# Designing an antibody against a phage tail assembly protein

The target is a phage tail assembly protein from Nitrobacteraceae, or possibly one domain of it.

Target sequence: MTGPVMEVQLTQPVNIDGVAYDKLAVASLDAIARFNTAGPERVLLSMSRVFGVPRRVIRHLTNEDTQRAGDLIVQFLNDAARASRQFEI

The site is mostly helical, running from Asp71 to Glu88, with loop residues Pro4, Phe35, Thr37 and Ile89 alongside. The binder is an antibody Fv.

Starting design: VH: QVQLVQSGAEVRKPGASVTVSCKTSGYTFTVYHIVWVRQAPGQGLEWMGVIGAHSGNTYFAQKFKGRVTLTRDTSTSTVFMELSSLRSDDTAIYYCARENLIFLRGGVYQAIVFWGQGTLVTVSS VL: DIVMTQSPLSLPVTPGEAASISCRSSQSLLSSSGHNYLDWYLQKPGQSPQLLIYLASKRFTGVPHRFSGSGSGTEFTLKISRVEAEDVGVYYCMQGIGLDTFGQGTKVEIK

Modelled complex:
């Protein structure tokens, strides 16, 4: 058992420099924890770090696949925020 | 447009259980948490618990631990609240509600923004 | 259990007058990150509640500027600078530092 689902299948695969990407899998939980939402280029760089893929892969995602990848990240952030409340009391 | 549509009114006898459903639409179901709040007639709001739609993780107010169960069905974008061992003082309107995420420096805050229409549960002997 | 205590519980007002509602918590709501985890909600007659203020002082989108929140730690205030007829209803504070709890509510009504 590898744990919870941590990947997104792309509806439109991306080909960059001869490498095909048909899914995005979380490569770094640290990168999720450090996710920077302060502008489109910082978001793009953060996503590249989370999934361990070149920035050009993220840049070439469809709007739909970008949203689906973002939703996965937000789900982890949301769960972490809820869990952290237990340590404040 | 975000909507939370709850199942209809219920009447139960003491000792029974009740389940209220909350069907969501207009957003990606798995992204946000769903909170349950109740309000007895003429009384204030009472927070009951929360479920993460993606993880299924639940947190409950101490008063309700052991009597309330929260579940979800991601294929239908629906959350279910079951309250067991009903008493007459469980008569209330039960709301489901969705939290929004508010991004802060160094973290995320959650506040309740979207509410269902409420479901009256009447427990009468 | 964090107890939230509102005062007054009933607040009759004349339209155009200011209104002020207090909320006190049994424990500090100031998080380790420096934010006060206190929200204000309004429930108008016959409606579901709606968010007015989050993090003690921040107005939610679309909330009129006549609503303002202040306070820190254990004491918080909601002010309405000039009450309008549409502002009637029950106002609740809610803490989010632990498992959420609501105050008892303050009923604002036109005199």
């Amino acid at each position: 058992m590898t744990g919870p689902v941590m990947e997104v299948q792309l509806t439109q695969p991306v080909n960059i420099d001869g490498v095909a990407y048909d899914k995005l899998a979380v490569a770094s939980l640290d990168a999720i924890a450090r996710f920077n939402t302060a502008g489109p280029e910082r978001v793009l760089l953060s996503m590249s770090r989370v999934f361990g893929v070149p920035r050009r892969v993220i840049r070439h995602l469809t709007n739909e696949d970008t949203q689906r990848a973002g939703d996965l990240i937000v789900q982890f952030l949301n769960d972490a925020a809820r869990a952290s409340r237990q340590f404040e009391i | 447009q975000v909507q939370l549509v709850q199942s209809g009114a219920e009447v139960r006898k003491p000792g029974a259980s009740v389940t209220v459903s909350c069907k969501t639409s207009g957003y990606t179901f798995t992204v946000y948490h769903i909170v349950w709040v109740r309000q007895a007639p003429g009384q204030g709001l009472e927070w009951m618990g929360v479920i993460g739609a993606h993880s299924g993780n639940t947190y409950f107010a101490q008063k309700f631990k052991g009597r309330v169960t929260l579940t979800r069905d991601t294929s239908t974008s629906t959350v279910f609240m079951e309250l067991s061992s009903l008493r007459s003082d469980d008569t209330a309107i039960y709301y489901c509600a969705r939290e929004n995420l508010i991004f802060l420096r160094g973290g995320v805050y959650q506040a309740i923004v979207f509410w269902g229409q409420g479901t009256l549960v009447t427990v009468s002997s | 259990d964090i107890v939230m205590t509102q005062s007054p519980l009933s607040l009759p007002v004349t339209p155009g007058e200011a209104a002020s509602i207090s909320c006190r918590s049994s424990q500090s709501l100031l998080s380790s990150s420096g934010h006060n985890y206190l929200d204000w909600y309004l429930q108008k007659p016959g409606q579901s509640p709606q968010l007015l203020i989050y993090l003690a002082s921040k107005r939610f989108t679309g909330v009129p500027h006549r609503f303002s929140g202040s306070g820190s730690g254990t004491e918080f205030t909601l002010k309405i600078s000039r009450v309008e007829a549409e502002d009637v209803g029950v106002y609740y504070c809610m803490q989010g530092i632990g498992l959420d709890t609501f105050g008892q509510g303050t009923k604002v009504e036109i005199k």

Binder residues are always marked heavy or light, and numbering is sequential along each chain. All structures and binding changes here come from computation, not from experiment.

## Trial 1

Problem: What does light Ser31Tyr, in CDR-L1, do to the starting design?

Solution: Predicted affinity is lower, so serine stays. It only grazes target Glu88, and the tyrosine variant cannot be placed reliably. The ring may be too bulky, but no contacts confirm this.

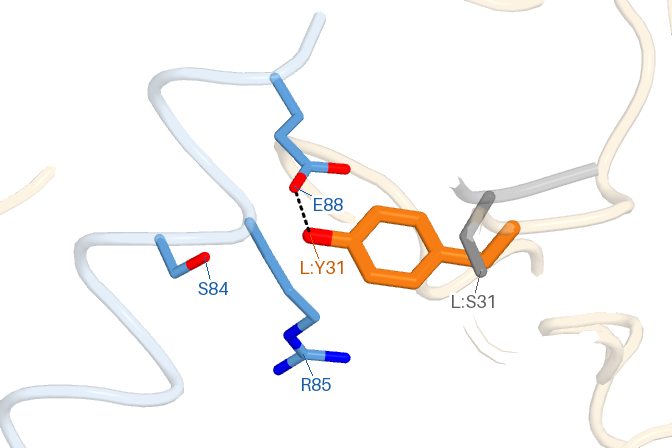
Light Ser31Tyr near target Ser84, Arg85 and Glu88, with the old side chain gray, the new one orange and target residues blue. Only one of the repeated predictions is pictured each time, with dashes for its possible hydrogen bonds; the text follows the consensus of the predictions, so the two can differ.

## Trial 2

Problem: How do heavy Thr30Lys and heavy Ser55Leu fare together?

Solution: Computed binding goes down, and both are dropped. The CDR-H1 threonine hydrogen-bonds to target Gln75, while the CDR-H2 serine brushes Asp79. The variant's position is uncertain, and neither substitution can be singled out.

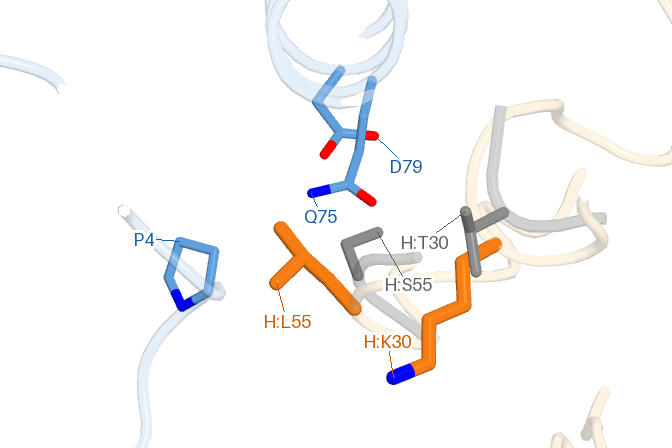
Heavy Thr30Lys and Ser55Leu with target Pro4, Gln75 and Asp79.

## Trial 3

Problem: What follows from light Leu99Asn, in CDR-L3?

Solution: Predicted affinity is higher, making this the best design so far. Leucine hardly reaches target Ile89, and asparagine hardly reaches Gln86, so the benefit is probably indirect. Heavy His33 gains a hydrogen bond to target Arg82, the light Gly98 backbone bonds to Arg85, and heavy Phe103 settles against Val74.

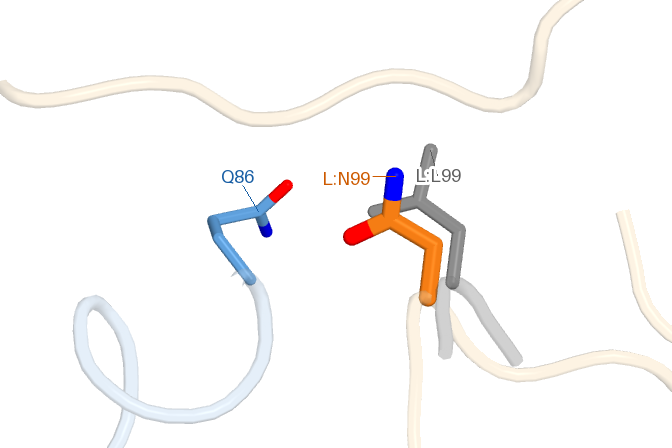
Light Leu99Asn beside target Gln86.

## Trial 4

Problem: What happens when heavy Val50Thr accompanies light Asn99Gly?

Solution: The pair is predicted to destabilize the complex greatly and is discarded. The CDR-H2 valine rests against target Arg82, and the variant has no dependable placement. Added polarity at that contact or a floppier CDR-L3 could be responsible.

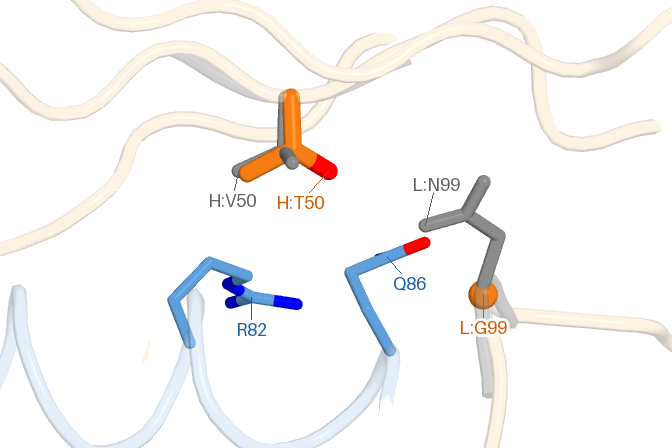
Heavy Val50Thr and light Asn99Gly, laid onto the earlier design's pose, with target Arg82 and Gln86.

## Trial 5

Problem: How does light Gly98Leu affect binding?

Solution: Computed binding goes down sharply, so glycine stays. Its backbone hydrogen bond to target Arg85 gives way to leucine packing against Arg82. Among other shifts, heavy Tyr59 leaves Gln86. Glycine probably permits a loop shape that a bulky side chain disturbs.

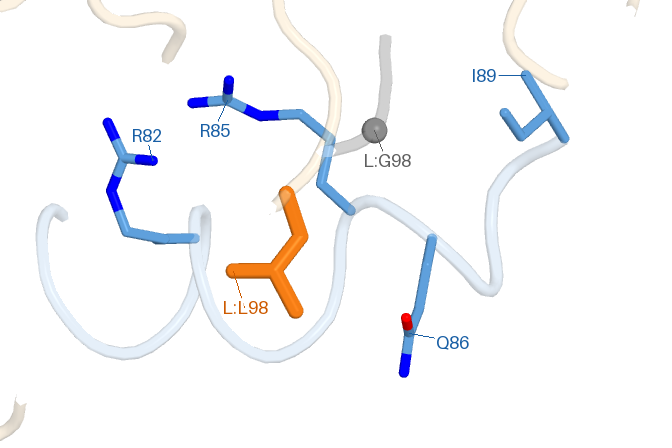
Light Gly98Leu with target Arg82, Arg85, Gln86 and Ile89.

## Trial 6

Problem: What is the effect of heavy His54Asn, in CDR-H2?

Solution: Predicted affinity is about the same, and histidine is retained. Asparagine loses the hydrogen bond to target Gln75 but still lies against it and also meets Pro4, perhaps an even trade.

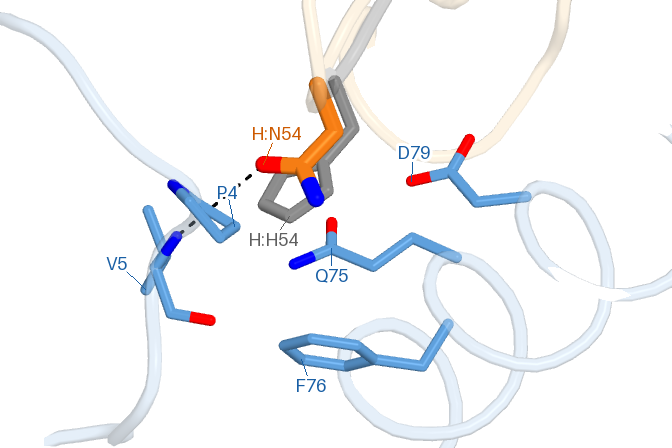
Heavy His54Asn with target Pro4, Gln75 and Asp79.

## Trial 7

Problem: How does light Asn99Met compare with the best design so far?

Solution: It is predicted to diminish binding, so asparagine stays. Either residue only skims target Gln86, but the heavy His33 bond to Arg82 and the heavy Phe103 contact with Val74 disappear. With leucine and methionine both behind asparagine, a compact polar side chain seems preferable here.

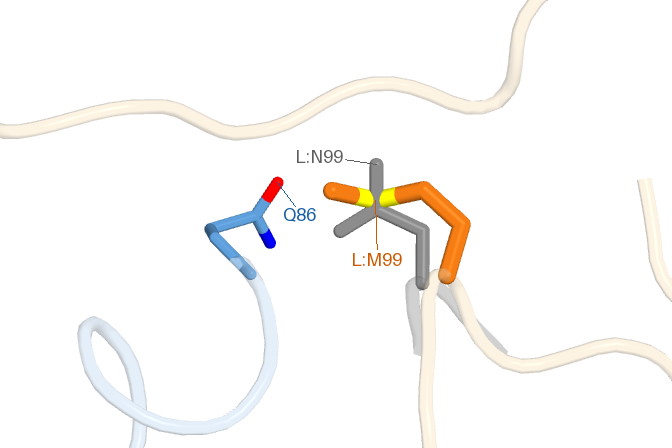
Light Asn99Met beside target Gln86.

## Trial 8

Problem: What does heavy Tyr59Gln, in CDR-H2, do?

Solution: Predicted affinity is much lower, and tyrosine is kept. Its ring lies against target Arg82 and Gln86, offering a broad surface that glutamine probably cannot replace. How the variant would sit is unresolved.

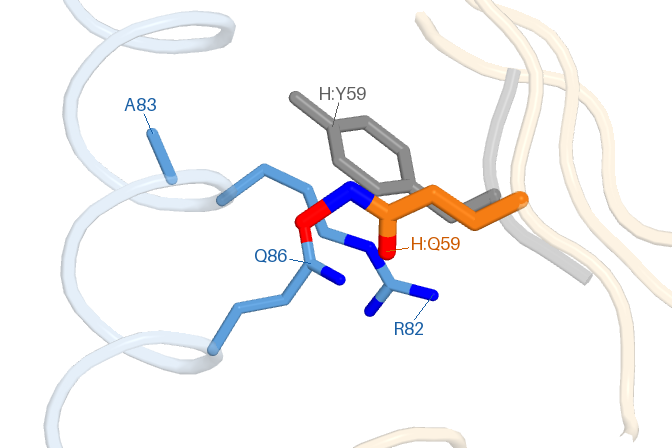
Heavy Tyr59Gln with target Arg82, Ala83 and Gln86.

## Trial 9

Problem: What comes of light Ile97Val, in CDR-L3?

Solution: Computed binding goes down, and valine is set aside. Both residues contact target Glu88, but light Ser32 loses a hydrogen bond to that glutamate, as does heavy His33 to Arg82. Although heavy Gln110 gains bonds, the shorter side chain may support the interface less well.

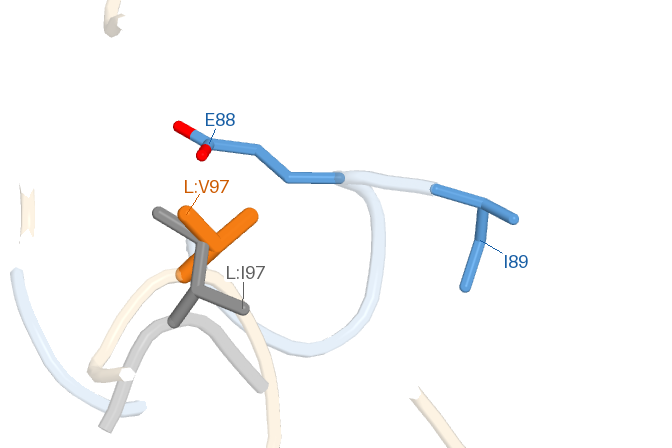
Light Ile97Val with target Glu88 and Ile89.

## Trial 10

Problem: How does the complex respond to light Asp100Gly?

Solution: The substitution is predicted to destabilize it severely and is dropped. This CDR-L3 aspartate forms a salt bridge with target Arg85. Losing the charge is a likely cause, though the variant yields no trustworthy arrangement.

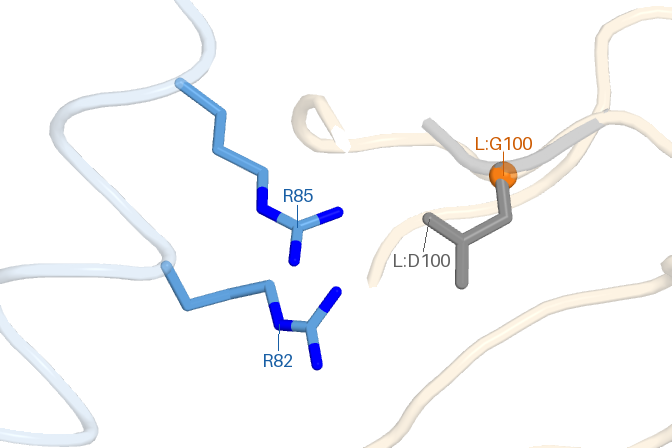
Light Asp100Gly, laid onto the earlier design's pose, with target Arg82 and Arg85.

## Trial 11

Problem: What do heavy His33Tyr and light Ile97Leu do together?

Solution: They are predicted to boost binding, and both join light Asn99 in the best design so far. In CDR-H1, tyrosine gives up histidine's hydrogen bond to target Arg82, keeps the bond to Asp79, and extends the packing from Asn78 and Arg82 to Asp79. Leucine reaches target Ile89 as well as Glu88.

Elsewhere, heavy Glu99 gains a salt bridge to Arg85, heavy Val31 meets Gln75, and heavy Tyr32 meets Val74 as heavy Phe103 leaves it. A closer fit along the helix may explain the gain, but the credit cannot be divided.

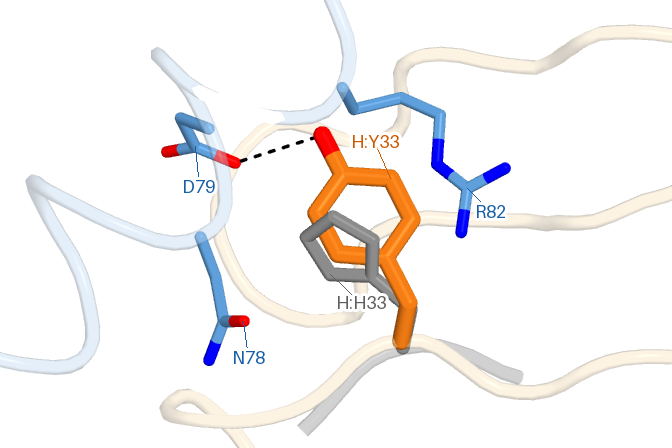
Heavy His33Tyr with target Asn78, Asp79 and Arg82.

## Trial 12

Problem: What does heavy His54Asn do in this new background?

Solution: Computed binding is essentially unchanged, and histidine remains. Asparagine keeps the packing against target Gln75 and the hydrogen bond to Asp79. Histidine's additional Pro4 contact and Gln75 bond apparently add little.

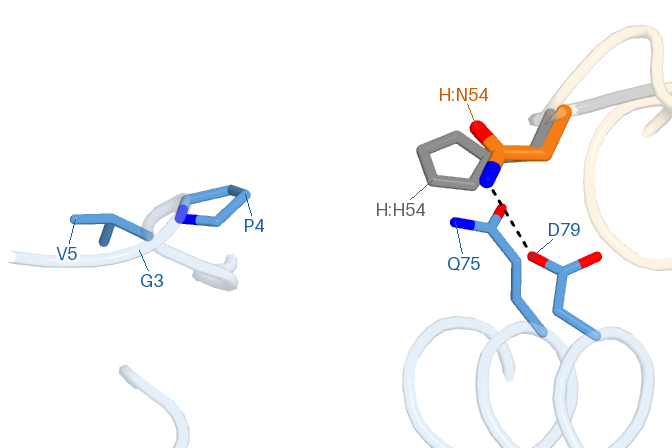
Heavy His54Asn with target Pro4, Val5, Gln75 and Asp79.

## Trial 13

Problem: How does light Gly96Ala, in CDR-L3, fare?

Solution: Predicted affinity holds roughly level, and glycine stays. Its backbone hydrogen bond to target Arg85 fades to a faint contact with alanine. The contacts do not explain why this costs so little.

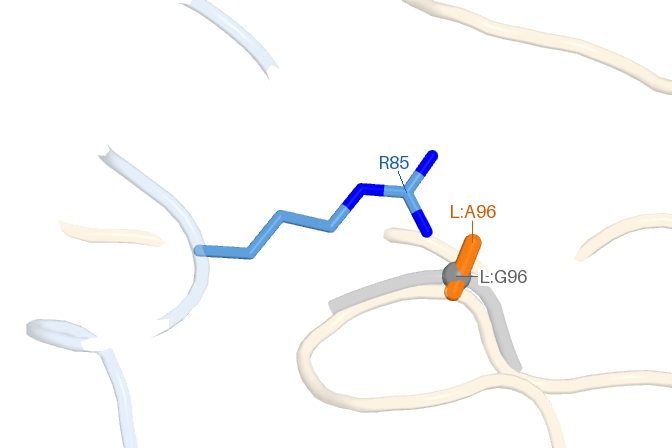
Light Gly96Ala beside target Arg85.

## Trial 14

Problem: What results from combining heavy His54Asn with light Asp100Ser?

Solution: Computed binding goes down steeply, and neither is kept. Serine scarcely contacts target Arg85, and heavy Glu99 also loses its salt bridge to that arginine. Asparagine retains only packing against Gln75. Since heavy His54Asn alone is neutral, suspicion falls on the serine or on the combination.

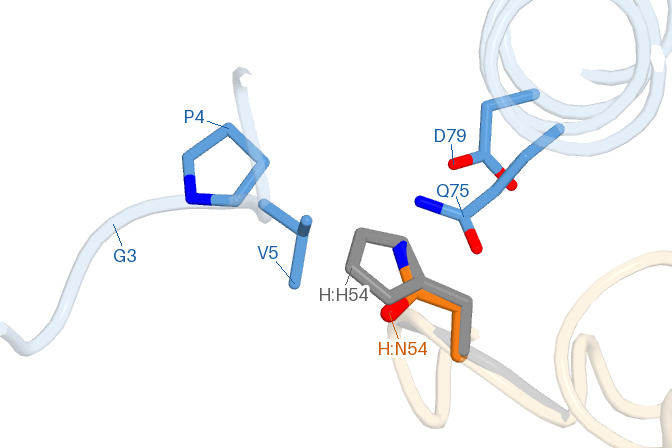
Heavy His54Asn with target Gly3, Pro4, Gln75 and Asp79.

## Trial 15

Problem: How do heavy Tyr33Phe and light Gln27Ser change things?

Solution: Predicted affinity is far lower, so both are discarded. Phenylalanine preserves the ring's packing but cannot hydrogen-bond to target Asp79, and the contacts gained by heavy Val31, Tyr32 and Glu99 in trial 11 vanish. The CDR-L1 glutamine only brushes target Glu88 and Ile89, and serine makes no lasting contact. The missing hydroxyl is the likelier cause, though it is not tested alone.

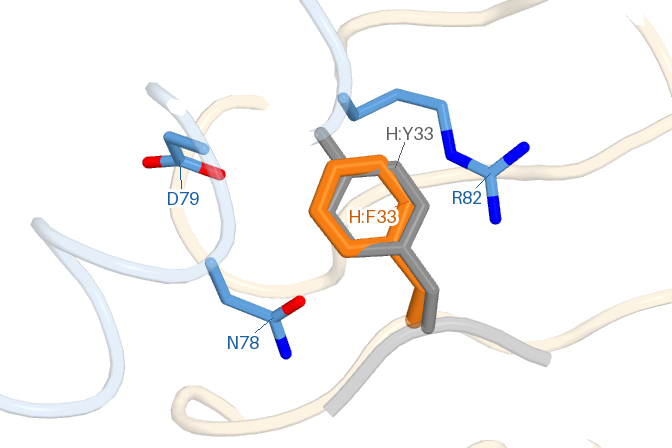
Heavy Tyr33Phe with target Asn78, Asp79 and Arg82.

## Trial 16

Problem: What happens with heavy Thr30Tyr plus heavy Tyr33Arg?

Solution: The pair is predicted to diminish binding greatly and is dropped. It replaces side chains that hydrogen-bond to target Gln75 and Asp79, and no convincing complex emerges. The new arginine might repel target Arg82, or the new tyrosine might crowd the helix.

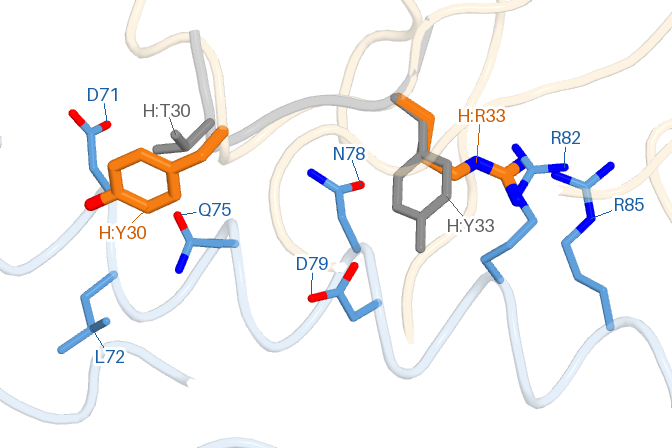
Heavy Thr30Tyr and Tyr33Arg, laid onto the earlier design's pose, with target Gln75, Asn78, Asp79 and Arg82.

## Trial 17

Problem: What does light Asp100Ser do alone?

Solution: Predicted affinity is lower, and aspartate stays. The salt bridge to target Arg85 becomes a hydrogen bond, and heavy His54 loses its bond to Gln75. A neutral hydroxyl seems only a partial replacement for the charge. The loss is smaller than in trial 14, suggesting that heavy His54Asn carries a cost once this bridge is gone.

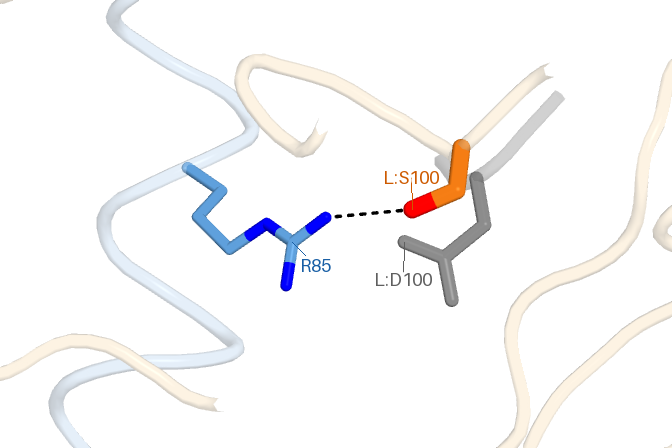
Light Asp100Ser beside target Arg85.

## What this target wants

The best design overall comes from trial 11 and carries heavy His33Tyr, light Ile97Leu and light Leu99Asn. Its predicted affinity is far higher than the starting design's, and its interface is modelled with confidence.

Final design: VH: QVQLVQSGAEVRKPGASVTVSCKTSGYTFTVYYIVWVRQAPGQGLEWMGVIGAHSGNTYFAQKFKGRVTLTRDTSTSTVFMELSSLRSDDTAIYYCARENLIFLRGGVYQAIVFWGQGTLVTVSS VL: DIVMTQSPLSLPVTPGEAASISCRSSQSLLSSSGHNYLDWYLQKPGQSPQLLIYLASKRFTGVPHRFSGSGSGTEFTLKISRVEAEDVGVYYCMQGLGNDTFGQGTKVEIK

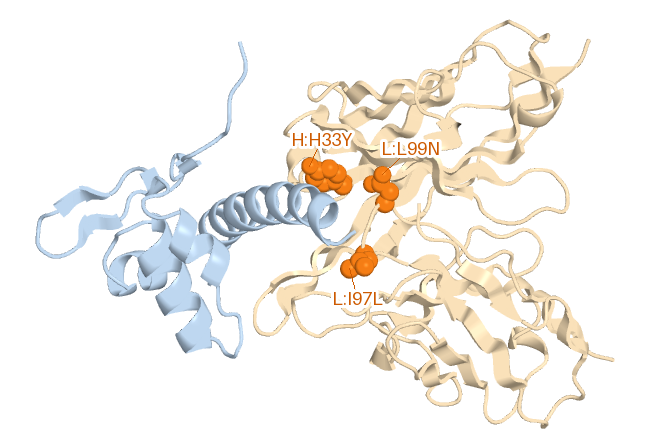
The final complex, with the target pale blue, the binder pale orange and side chains that differ from the start as orange spheres.

The predictions favor acidic partners for the target's arginines: light Asp100 for Arg85, and heavy Glu99 for both Arg82 and Arg85. They also favor aromatic rings against the helix, with heavy Tyr59 on Arg82 and Gln86, and heavy Tyr33 offering a hydroxyl to Asp79. In CDR-L3, they prefer glycine at light 98, asparagine at light 99, and a hydrophobic residue larger than valine at light 97. Heavy Leu101, Phe103 and Gln110 also contact the target broadly but, like heavy Glu99, are never varied.

The predictions discourage neutralizing light Asp100, removing the heavy Tyr59 ring, or placing large hydrophobic side chains at light 31, 98 or 99. Replacing heavy Thr30, Tyr33 or Val50 also looks unfavorable, though that evidence comes only from paired substitutions.